Our target is the hydrogenase maturation factor HypA, from Bacteroidota.

Here is the target sequence: MHELSIAHSVLSIAERTFPADARGSISGVNIQVGELSSIETEALQFAFSAIRSGTVLERAELQIELIPGEAKCADCGCVFHMNSFGMACPECQGFLVNILRGKELKVLSLTVEE

And here is the starting antibody Fv, with its heavy chain (HC) and light chain (LC) each numbered sequentially: VH: QVQLQQSGDDLVKPGASVKLSCKASGYTFTSYDIDWIKQRPGQGLEWIGRIDPEDGTTYYNEIFKGKATLTVDISSSTAYIQLSSLSSEDSAVYFCARNKRGYFALAYWGQGTSVTVSS VL: DIQMTQSPASLSASVGETVTITCRTSGDVSIFLAWYQQKQGKSPQLLVYNAKRLADGVPSRFSGSGSVTQYTLKISSLQPEDFGNYYCQHINLDSLTFGGGTKVEIK

Modelled complex:
Amino acid sequence: MHELSIAHSVLSIAERTFPADARGSISGVNIQVGELSSIETEALQFAFSAIRSGTVLERAELQIELIPGEAKCADCGCVFHMNSFGMACPECQGFLVNILRGKELKVLSLTVEE
Amino acid sequence: QVQLQQSGDDLVKPGASVKLSCKASGYTFTSYDIDWIKQRPGQGLEWIGRIDPEDGTTYYNEIFKGKATLTVDISSSTAYIQLSSLSSEDSAVYFCARNKRGYFALAYWGQGTSVTVSS
Amino acid sequence: DIQMTQSPASLSASVGETVTITCRTSGDVSIFLAWYQQKQGKSPQLLVYNAKRLADGVPSRFSGSGSVTQYTLKISSLQPEDFGNYYCQHINLDSLTFGGGTKVEIK
């Protein structure tokens, strides 16, 4: 459901940016997705492919830049790769962490071909 | 008719917490995000964060992490912001606004709630 | 993070004049830019979205333009009701940033 909602948001963006007679003129959609966003990238690719037929995105490819999760331990200051929520600090085993990156969800650009 | 009705103004003591509400009506609450915006007297607009009522996903402006907590109650179509460890810097008007994902604009705003932090 | 620099911070103009407000961005925000008007004591009101599209009910004397990192709000034939504060805004799925604002005063 979340991935399908994101795919519809991308379609909404494209429809408001380009007129209806621009069907198939968008060749790419570039987005940034964080590892800690709870978004399954393969599910997002599938959702995108399912909704694009007959739209301005009909021929578009979805390009996903995955941003690795990174956290800082509030107890000891260790900066570490975090691949899932609930992961403890590898140095002190504390659970109080500040997420530095990995929650991104951005539409970066739409690519148009002639 | 889309309406966002915010809770009444608050006077609070330093160090306390406050929880403000934003009740939505006239649309399907879970279909739109809610954004929160701060405005200090005579100053500009600052984005605090966004909550997706469908799954509770939140996004925060970095400067409000640890200060603000966004929640929703789907059964009452109400969004909340909790502000902790209040200081004079937190005295401001707080707005909620409806965000349709992919629209790139906030067309519907609540009336704002004034929070005053005084000793 | 997109940084936004809005200029001027304030301006004064007479009724009937044309004024412009500029928003410069640290990265390409293209279609993700909006403009708002806020009158004292009121909530902000959407004027322009997608950089150049007028919101419903906004008079045609308002127009938005620009691309990439520089965007302009133009108010043609300034009216007494146009005084107030104006803000540019960038928005994405996970974020939102406002410009610093421009105060427009009528002489």
């Amino acid at each position: 459901m979340h991935e399908l909602s994101i795919a519809h948001s991308v379609l909404s963006i494209a429809e408001r940016t380009f007129p209806a007679d621009a069907r198939g003129s968008i060749s790419g959609v570039n987005i940034q997705v964080g590892e800690l966003s709870s978004i399954e990238t393969e599910a997002l690719q599938f959702a995108f492919s399912a909704i694009r037929s007959g739209t301005v995105l009909e021929r578009a490819e979805l390009q996903i830049e995955l941003i690795p999760g990174e956290a800082k331990c509030a107890d000891c200051g260790c900066v570490f790769h975090m691949n899932s929520f609930g992961m403890a600090c590898p140095e002190c085993q504390g659970f109080l962490v500040n997420i530095l990156r990995g929650k991104e969800l951005k539409v970066l650009s739409l690519t148009v071909e002639e | 008719q889309v309406q966002l009705q915010q809770s009444g103004d608050d006077l609070v003591k330093p160090g306390a917490s406050v929880k403000l509400s934003c009740k939505a009506s006239g649309y399907t609450f879970t279909s739109y995000d809610i954004d929160w915006i701060k405005q200090r007297p005579g100053q500009g607009l600052e984005w605090i964060g966004r909550i997706d009522p469908e799954d509770g996903t939140t996004y925060y402006n970095e400067i409000f992490k640890g200060k603000a907590t966004l929640t929703v109650d789907i059964s009452s179509s109400t969004a909340y912001i909790q502000l902790s460890s209040l200081s004079s810097e937190d005295s401001a008007v707080y707005f909620c606004a409806r965000n349709k994902r992919g629209y790139f604009a906030l067309a519907y705003w609540g009336q704002g709630t004034s929070v005053t932090v005084s000793s | 993070d997109i940084q936004m620099t809005q200029s001027p911070a304030s301006l004064s103009a007479s009724v009937g004049e044309t004024v412009t407000i500029t928003c410069r961005t640290s990265g390409d925000v293209s279609i993700f830019l909006a403009w708002y008007q806020q009158k004292q004591g009121k909530s902000p009101q959407l004027l322009v979205y997608n950089a150049k599209r007028l919101a419903d009910g906004v008079p045609s004397r308002f127009s938005g333009s620009g691309s990439v990192t520089q965007y302009t709000l133009k108010i043609s034939s300034l009216q007494p009701e146009d005084f107030g504060n104006y803000y540019c805004q960038h928005i994405n799925l996970d974020s939102l940033t406002f410009g610093g604002g421009t105060k427009v005063e009528i002489k």

Every structure and every effect on binding that follows is a computed prediction, presumably a reasonable guess, but never a measurement.

We begin in CDR-H3 with HC Phe104Leu. As far as binding the target goes, the mutation is predicted to be beneficial. The phenylalanine rests against Ile13 on the target's helix, and the leucine does the same. Perhaps a smaller, branched side chain fits against an isoleucine more comfortably than a flat ring, though the contacts alone don't explain the gain. This mutant becomes the running best.

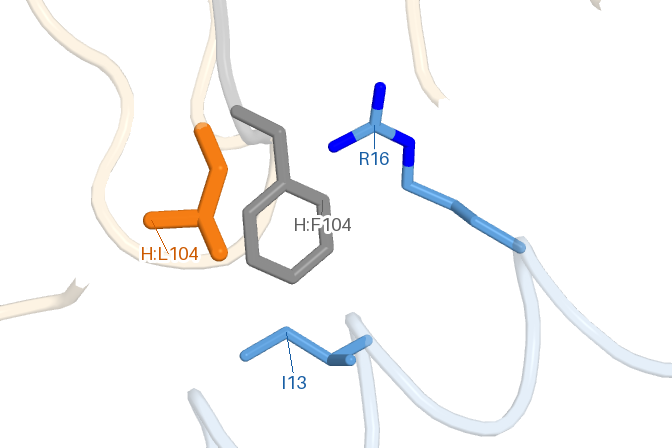
HC Phe104Leu beside target Ile13 and Arg16, with the old side chain gray, the new one orange and target residues blue, as in all the close-ups. Only one of the repeated predictions is pictured each time, with dashes for its possible hydrogen bonds; some don't hold up in repeat predictions, and the text doesn't count them.

Next is HC Asp55Asn, in CDR-H2, and this mutant is predicted to bind less strongly than the running best. Both the aspartate and the asparagine hydrogen-bond to the target's His2. What goes is the negative charge, and a carboxylate may simply be the better partner for a histidine. We keep the aspartate.

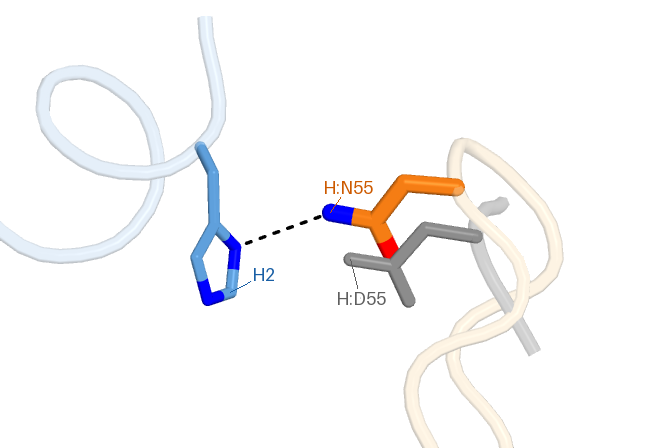
HC Asp55Asn with target His2.

Now two mutations together, LC Asn50Trp in CDR-L2 and LC Asp94Leu in CDR-L3. The pair is predicted to be very unfavorable for binding. LC Asn50 only grazes the target's Arg16 and Thr17, but LC Asp94 is busy. It lies along target residues Glu104 to Lys106, hydrogen-bonds to the backbone of Leu105 through both its main chain and its side chain, and forms a salt bridge with Lys106. Neither new residue can be placed reliably. Losing the carboxylate looks costly, but we can't divide the blame from this mutant, and we take neither mutation.

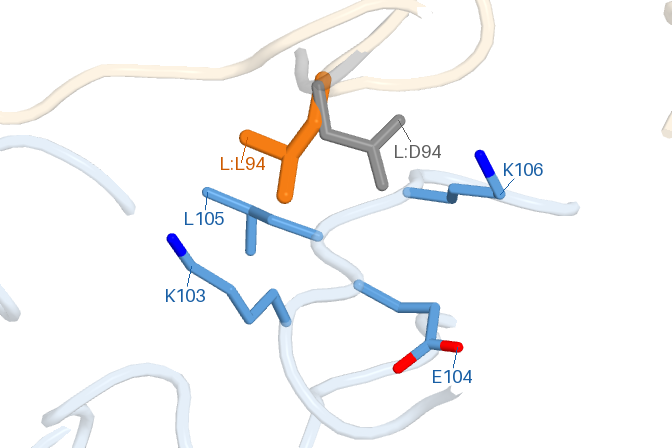
LC Asp94Leu, laid onto the earlier design's pose, with target Lys103, Glu104, Leu105 and Lys106.

Staying in CDR-L3, we try LC Asn92Leu. The modelled interaction loses a great deal of strength against the running best. The asparagine sits against the target's Lys106 and hydrogen-bonds to the backbone of Val107, while the mutant has no trustworthy pose. Leucine is about the same size but has no polar group to offer an exposed strand backbone, which is the likely trouble. The asparagine stays.

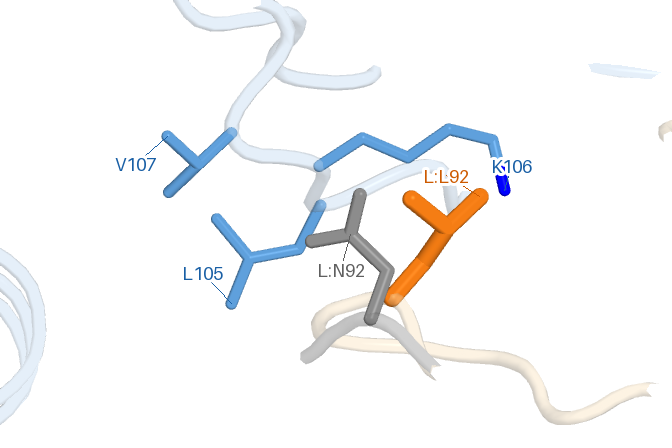
LC Asn92Leu, laid onto the earlier design's pose, with target Leu105, Lys106 and Val107.

Then comes LC Phe32Ile, in CDR-L1, with LC Leu93Phe, in CDR-L3. This one we drop, as it is predicted to bind far worse. LC Phe32 spans the target's Ile13 and Val107, and LC Leu93 meets the target's Leu105 and Val107. Where the replacements would sit is uncertain. Both are still hydrophobic, so shape presumably matters here, but either mutation could be responsible.

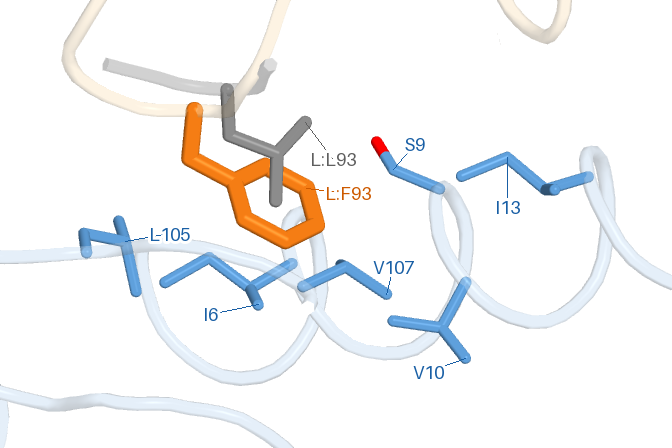
LC Leu93Phe among target Ile6, Ser9, Val10, Ile13, Leu105 and Val107.

Back in CDR-H2, we have HC Tyr59Leu. For binding the target, the prediction is that it is detrimental. The tyrosine just brushes the target's Lys103 and Leu105, and the leucine makes no consistent contact. Elsewhere, HC Asp55 loses its hydrogen bond to target His2, LC Arg53 loses one to the backbone of target Arg16, and HC Lys65 comes close to the like charge of target Lys103. So the tyrosine may help set how the whole antibody sits, and we retain it.

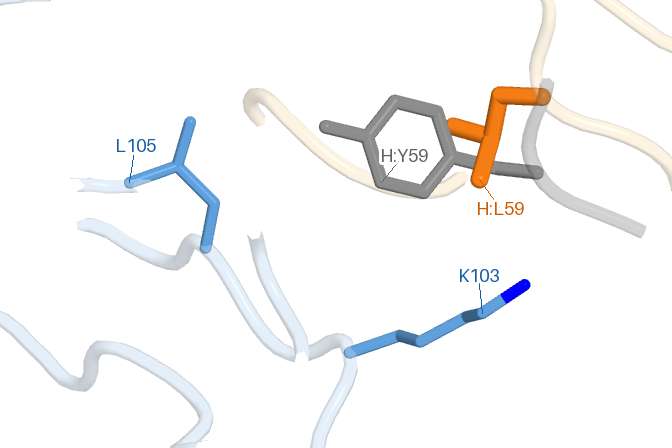
HC Tyr59Leu with target Lys103 and Leu105.

Now take LC Asp94Ile on its own. The mutant is expected to bind much less strongly than the running best. The aspartate's contacts along the target strand give way to a pose we can't trust. Isoleucine can supply neither the salt bridge to target Lys106 nor the side-chain hydrogen bond to the backbone of target Leu105, and this time no second mutation shares the blame. We set it aside.

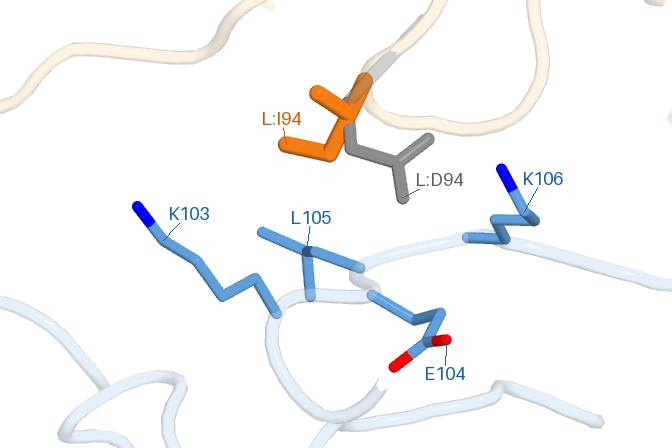
LC Asp94Ile, laid onto the earlier design's pose, with target Lys103, Glu104, Leu105 and Lys106.

What about LC Asp94Tyr? It is computed to be strongly unfavorable for binding, again with no dependable placement. Tyrosine can form hydrogen bonds, but its hydroxyl is uncharged and sits at the far end of a large ring. The site seems to want a short, charged side chain close to the target's backbone, so the aspartate remains.

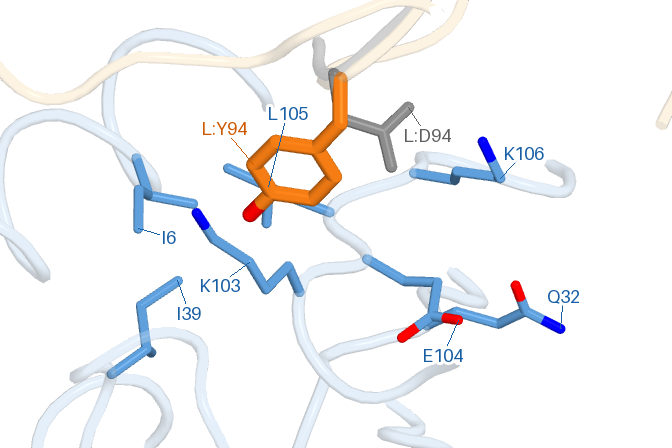
LC Asp94Tyr, laid onto the earlier design's pose, with target Ile6, Gln32, Ile39 and Lys103 to Lys106.

We move to CDR-L2 for LC Arg53Asp. The predicted interaction keeps roughly the strength of the running best. The arginine leans on the target's Arg16 and hydrogen-bonds to its backbone, whereas the aspartate hardly reaches it. Either those contacts are worth little, or their loss is offset by removing a positive charge beside the target's arginine. With nothing gained, we stay with LC Arg53.

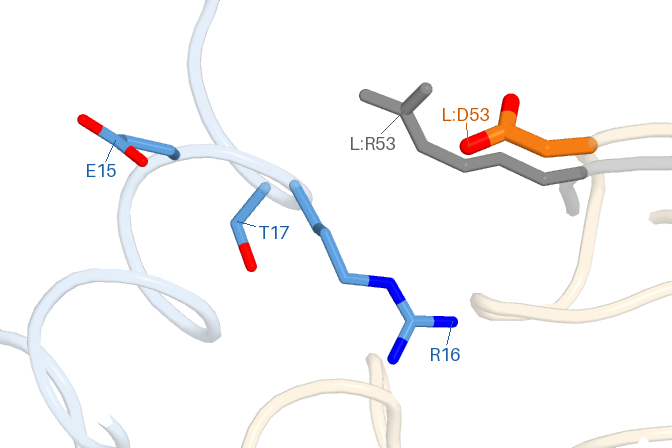
LC Arg53Asp with target Glu15, Arg16 and Thr17.

Just before that loop, in the framework, is LC Tyr49Asn. This mutant is a keeper, predicted to bind the target better. The tyrosine makes only glancing contact with the target's Arg16, and the asparagine hydrogen-bonds to it. An amide oxygen is a good acceptor for an arginine, which plausibly explains the gain. Our running best now carries this mutation along with HC Phe104Leu.

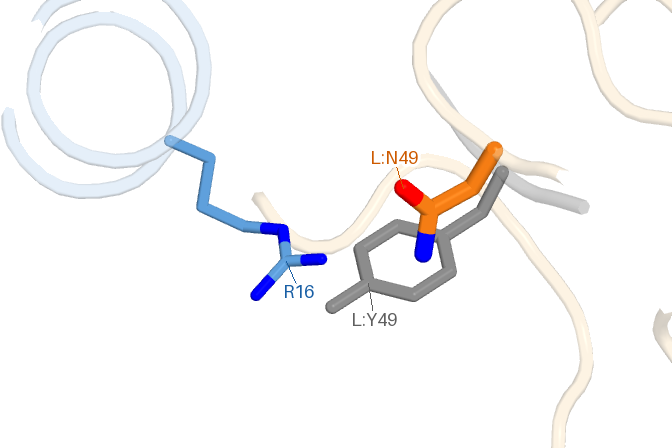
LC Tyr49Asn with target Arg16.

In CDR-H3, we combine HC Gly102His with HC Tyr103Phe. As far as predicted binding goes, the combination is highly detrimental. The glycine skims the target helix at Ser9, Ser12, Ile13 and Arg16, while the histidine settles against Ser12. The phenylalanine lies against target Arg16 just as the tyrosine does. There are even new contacts, with LC Ile31 meeting target Ile13 and Leu110, and LC Asn50 hydrogen-bonding to target Thr17. So the contacts don't explain the loss. The loop may need glycine's small size or flexibility, but the missing hydroxyl could matter too. We discard both mutations.

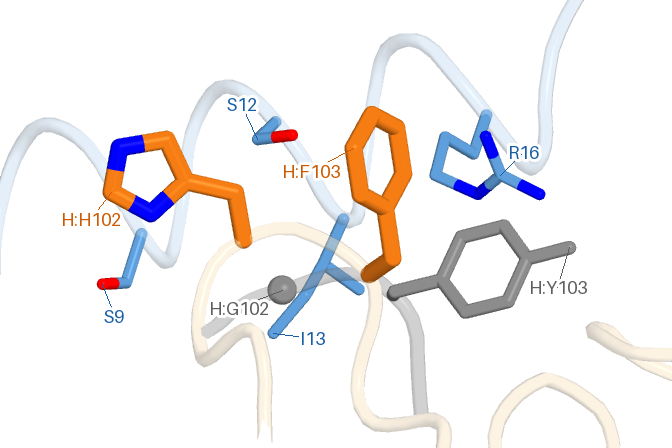
HC Gly102His and HC Tyr103Phe with target Ser9, Ser12, Ile13 and Arg16.

Now we pair HC Tyr103Glu with LC Phe32Trp, and the mutant is predicted to bind more strongly than the running best. The glutamate keeps the tyrosine's contact with target Arg16 and adds a salt bridge to it. The tryptophan keeps the phenylalanine's contacts with target Ile13 and Val107, extends to Leu108 and Leu110, and hydrogen-bonds to Thr17, as an indole can and a phenyl ring cannot. Meanwhile the backbone of HC Gly102 gains a hydrogen bond to target Ser12, and LC Asn49 loses its bond to target Arg16. Both mutations make chemical sense, but we can't credit either alone. We carry both forward.

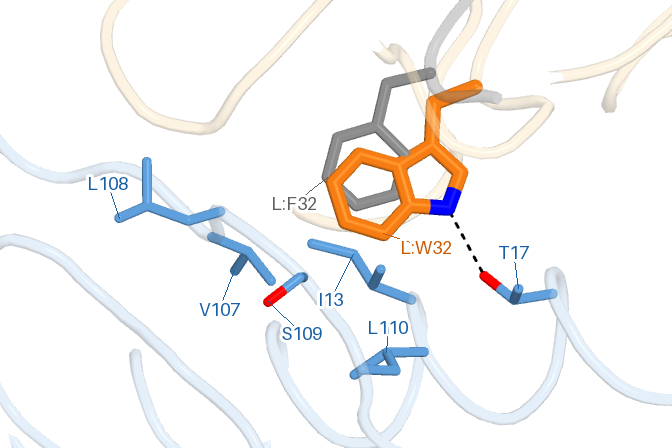
LC Phe32Trp with target Ile13, Thr17, Val107, Leu108, Ser109 and Leu110.

On that background, HC Leu104Asn is predicted to be unfavorable for binding. The leucine's contact with target Ile13 disappears, and the asparagine finds no lasting partner. LC Ser95 picks up a hydrogen bond to target Lys106, apparently too little to compensate. Taken with the phenylalanine, this suggests that the position wants a nonpolar side chain of moderate size. We keep the leucine.

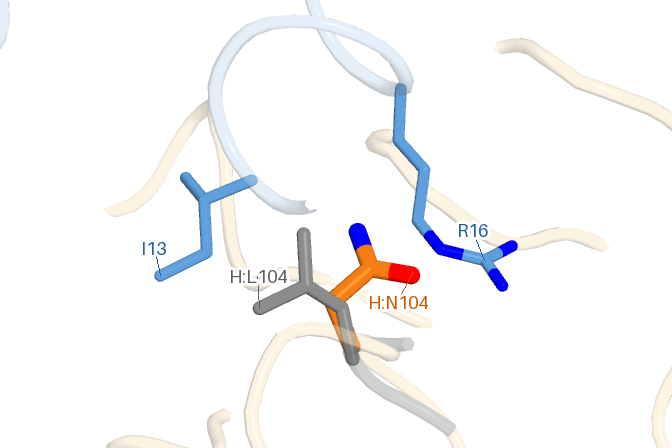
HC Leu104Asn with target Ile13 and Arg16.

With LC Trp32Leu, the computed interaction loses strength against the running best. Where the tryptophan covers both helix and strand, the leucine only grazes target Ile13 and Val107 and cannot hydrogen-bond to Thr17. HC Arg101 also loses a hydrogen bond to target Ser5, although LC Ser95 gains one to target Lys106. A large ring seems needed to fill this space, which would also fit the earlier double mutant with isoleucine here. The tryptophan stays.

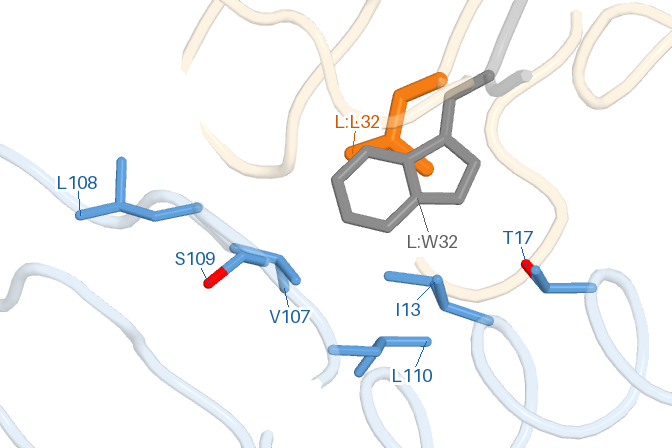
LC Trp32Leu with target Ile13, Thr17, Val107, Leu108, Ser109 and Leu110.

And then there is LC Asp94Arg. We drop this mutant, which is expected to bind the target far worse. In place of the aspartate's hydrogen bonds and salt bridge, we get no reliable pose. Arginine would put a positive charge beside target Lys106, but neutral replacements also fare very badly, so the simplest explanation is the loss of the carboxylate itself.

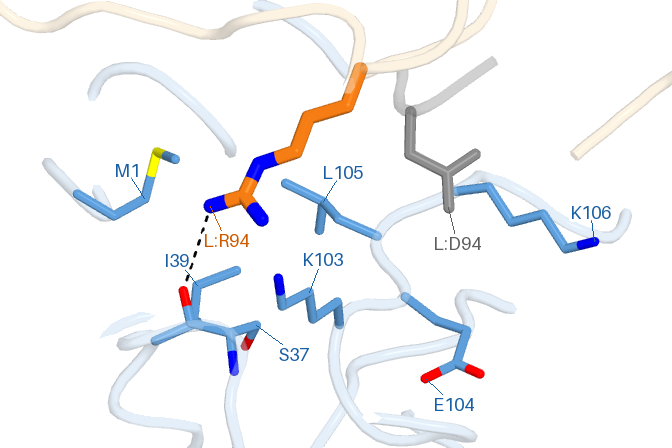
LC Asp94Arg with target Met1, Ser37, Ile39 and Lys103 to Lys106.

Our best design overall therefore carries HC Tyr103Glu, HC Phe104Leu, LC Phe32Trp and LC Tyr49Asn. It is predicted to bind far better than the starting antibody, and its interface is modelled with confidence.

Here is its sequence: VH: QVQLQQSGDDLVKPGASVKLSCKASGYTFTSYDIDWIKQRPGQGLEWIGRIDPEDGTTYYNEIFKGKATLTVDISSSTAYIQLSSLSSEDSAVYFCARNKRGELALAYWGQGTSVTVSS VL: DIQMTQSPASLSASVGETVTITCRTSGDVSIWLAWYQQKQGKSPQLLVNNAKRLADGVPSRFSGSGSVTQYTLKISSLQPEDFGNYYCQHINLDSLTFGGGTKVEIK

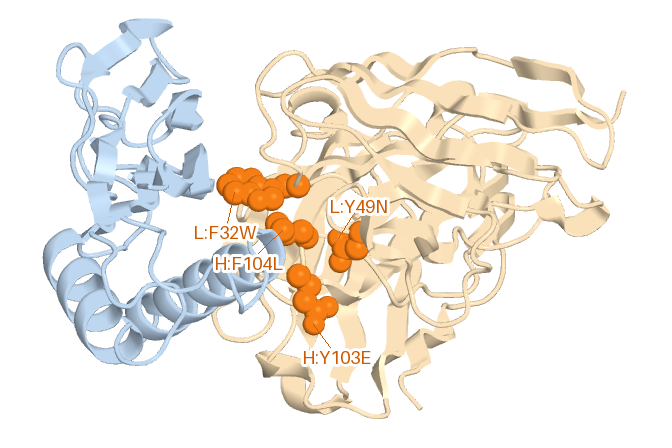
The whole final complex, with the target pale blue, the binder pale orange and the side chains that differ from the start shown as orange spheres.

So what does this target want? Along its strand, the predictions favor short polar side chains that can reach the backbone: LC Asn92 for target Val107, and LC Asp94 for target Leu105, with its charge paired to Lys106. Between strand and helix, they favor a large aromatic, LC Trp32, with LC Leu93 and HC Leu104 adding nonpolar contact around target Ile13. At target Arg16 they favor an acid or a hydrogen-bond acceptor, though HC Glu103 is only tested alongside the tryptophan, and LC Asn49 no longer makes its bond in the final design. At the edge, they favor keeping HC Asp55 and HC Tyr59.

By the same predictions, we should avoid replacing the polar anchors of CDR-L3 with hydrophobic or positive side chains, shrinking LC Trp32, or making HC Leu104 polar. And, more tentatively, we should avoid adding bulk at HC Gly102, where the loop runs right against the target's helix.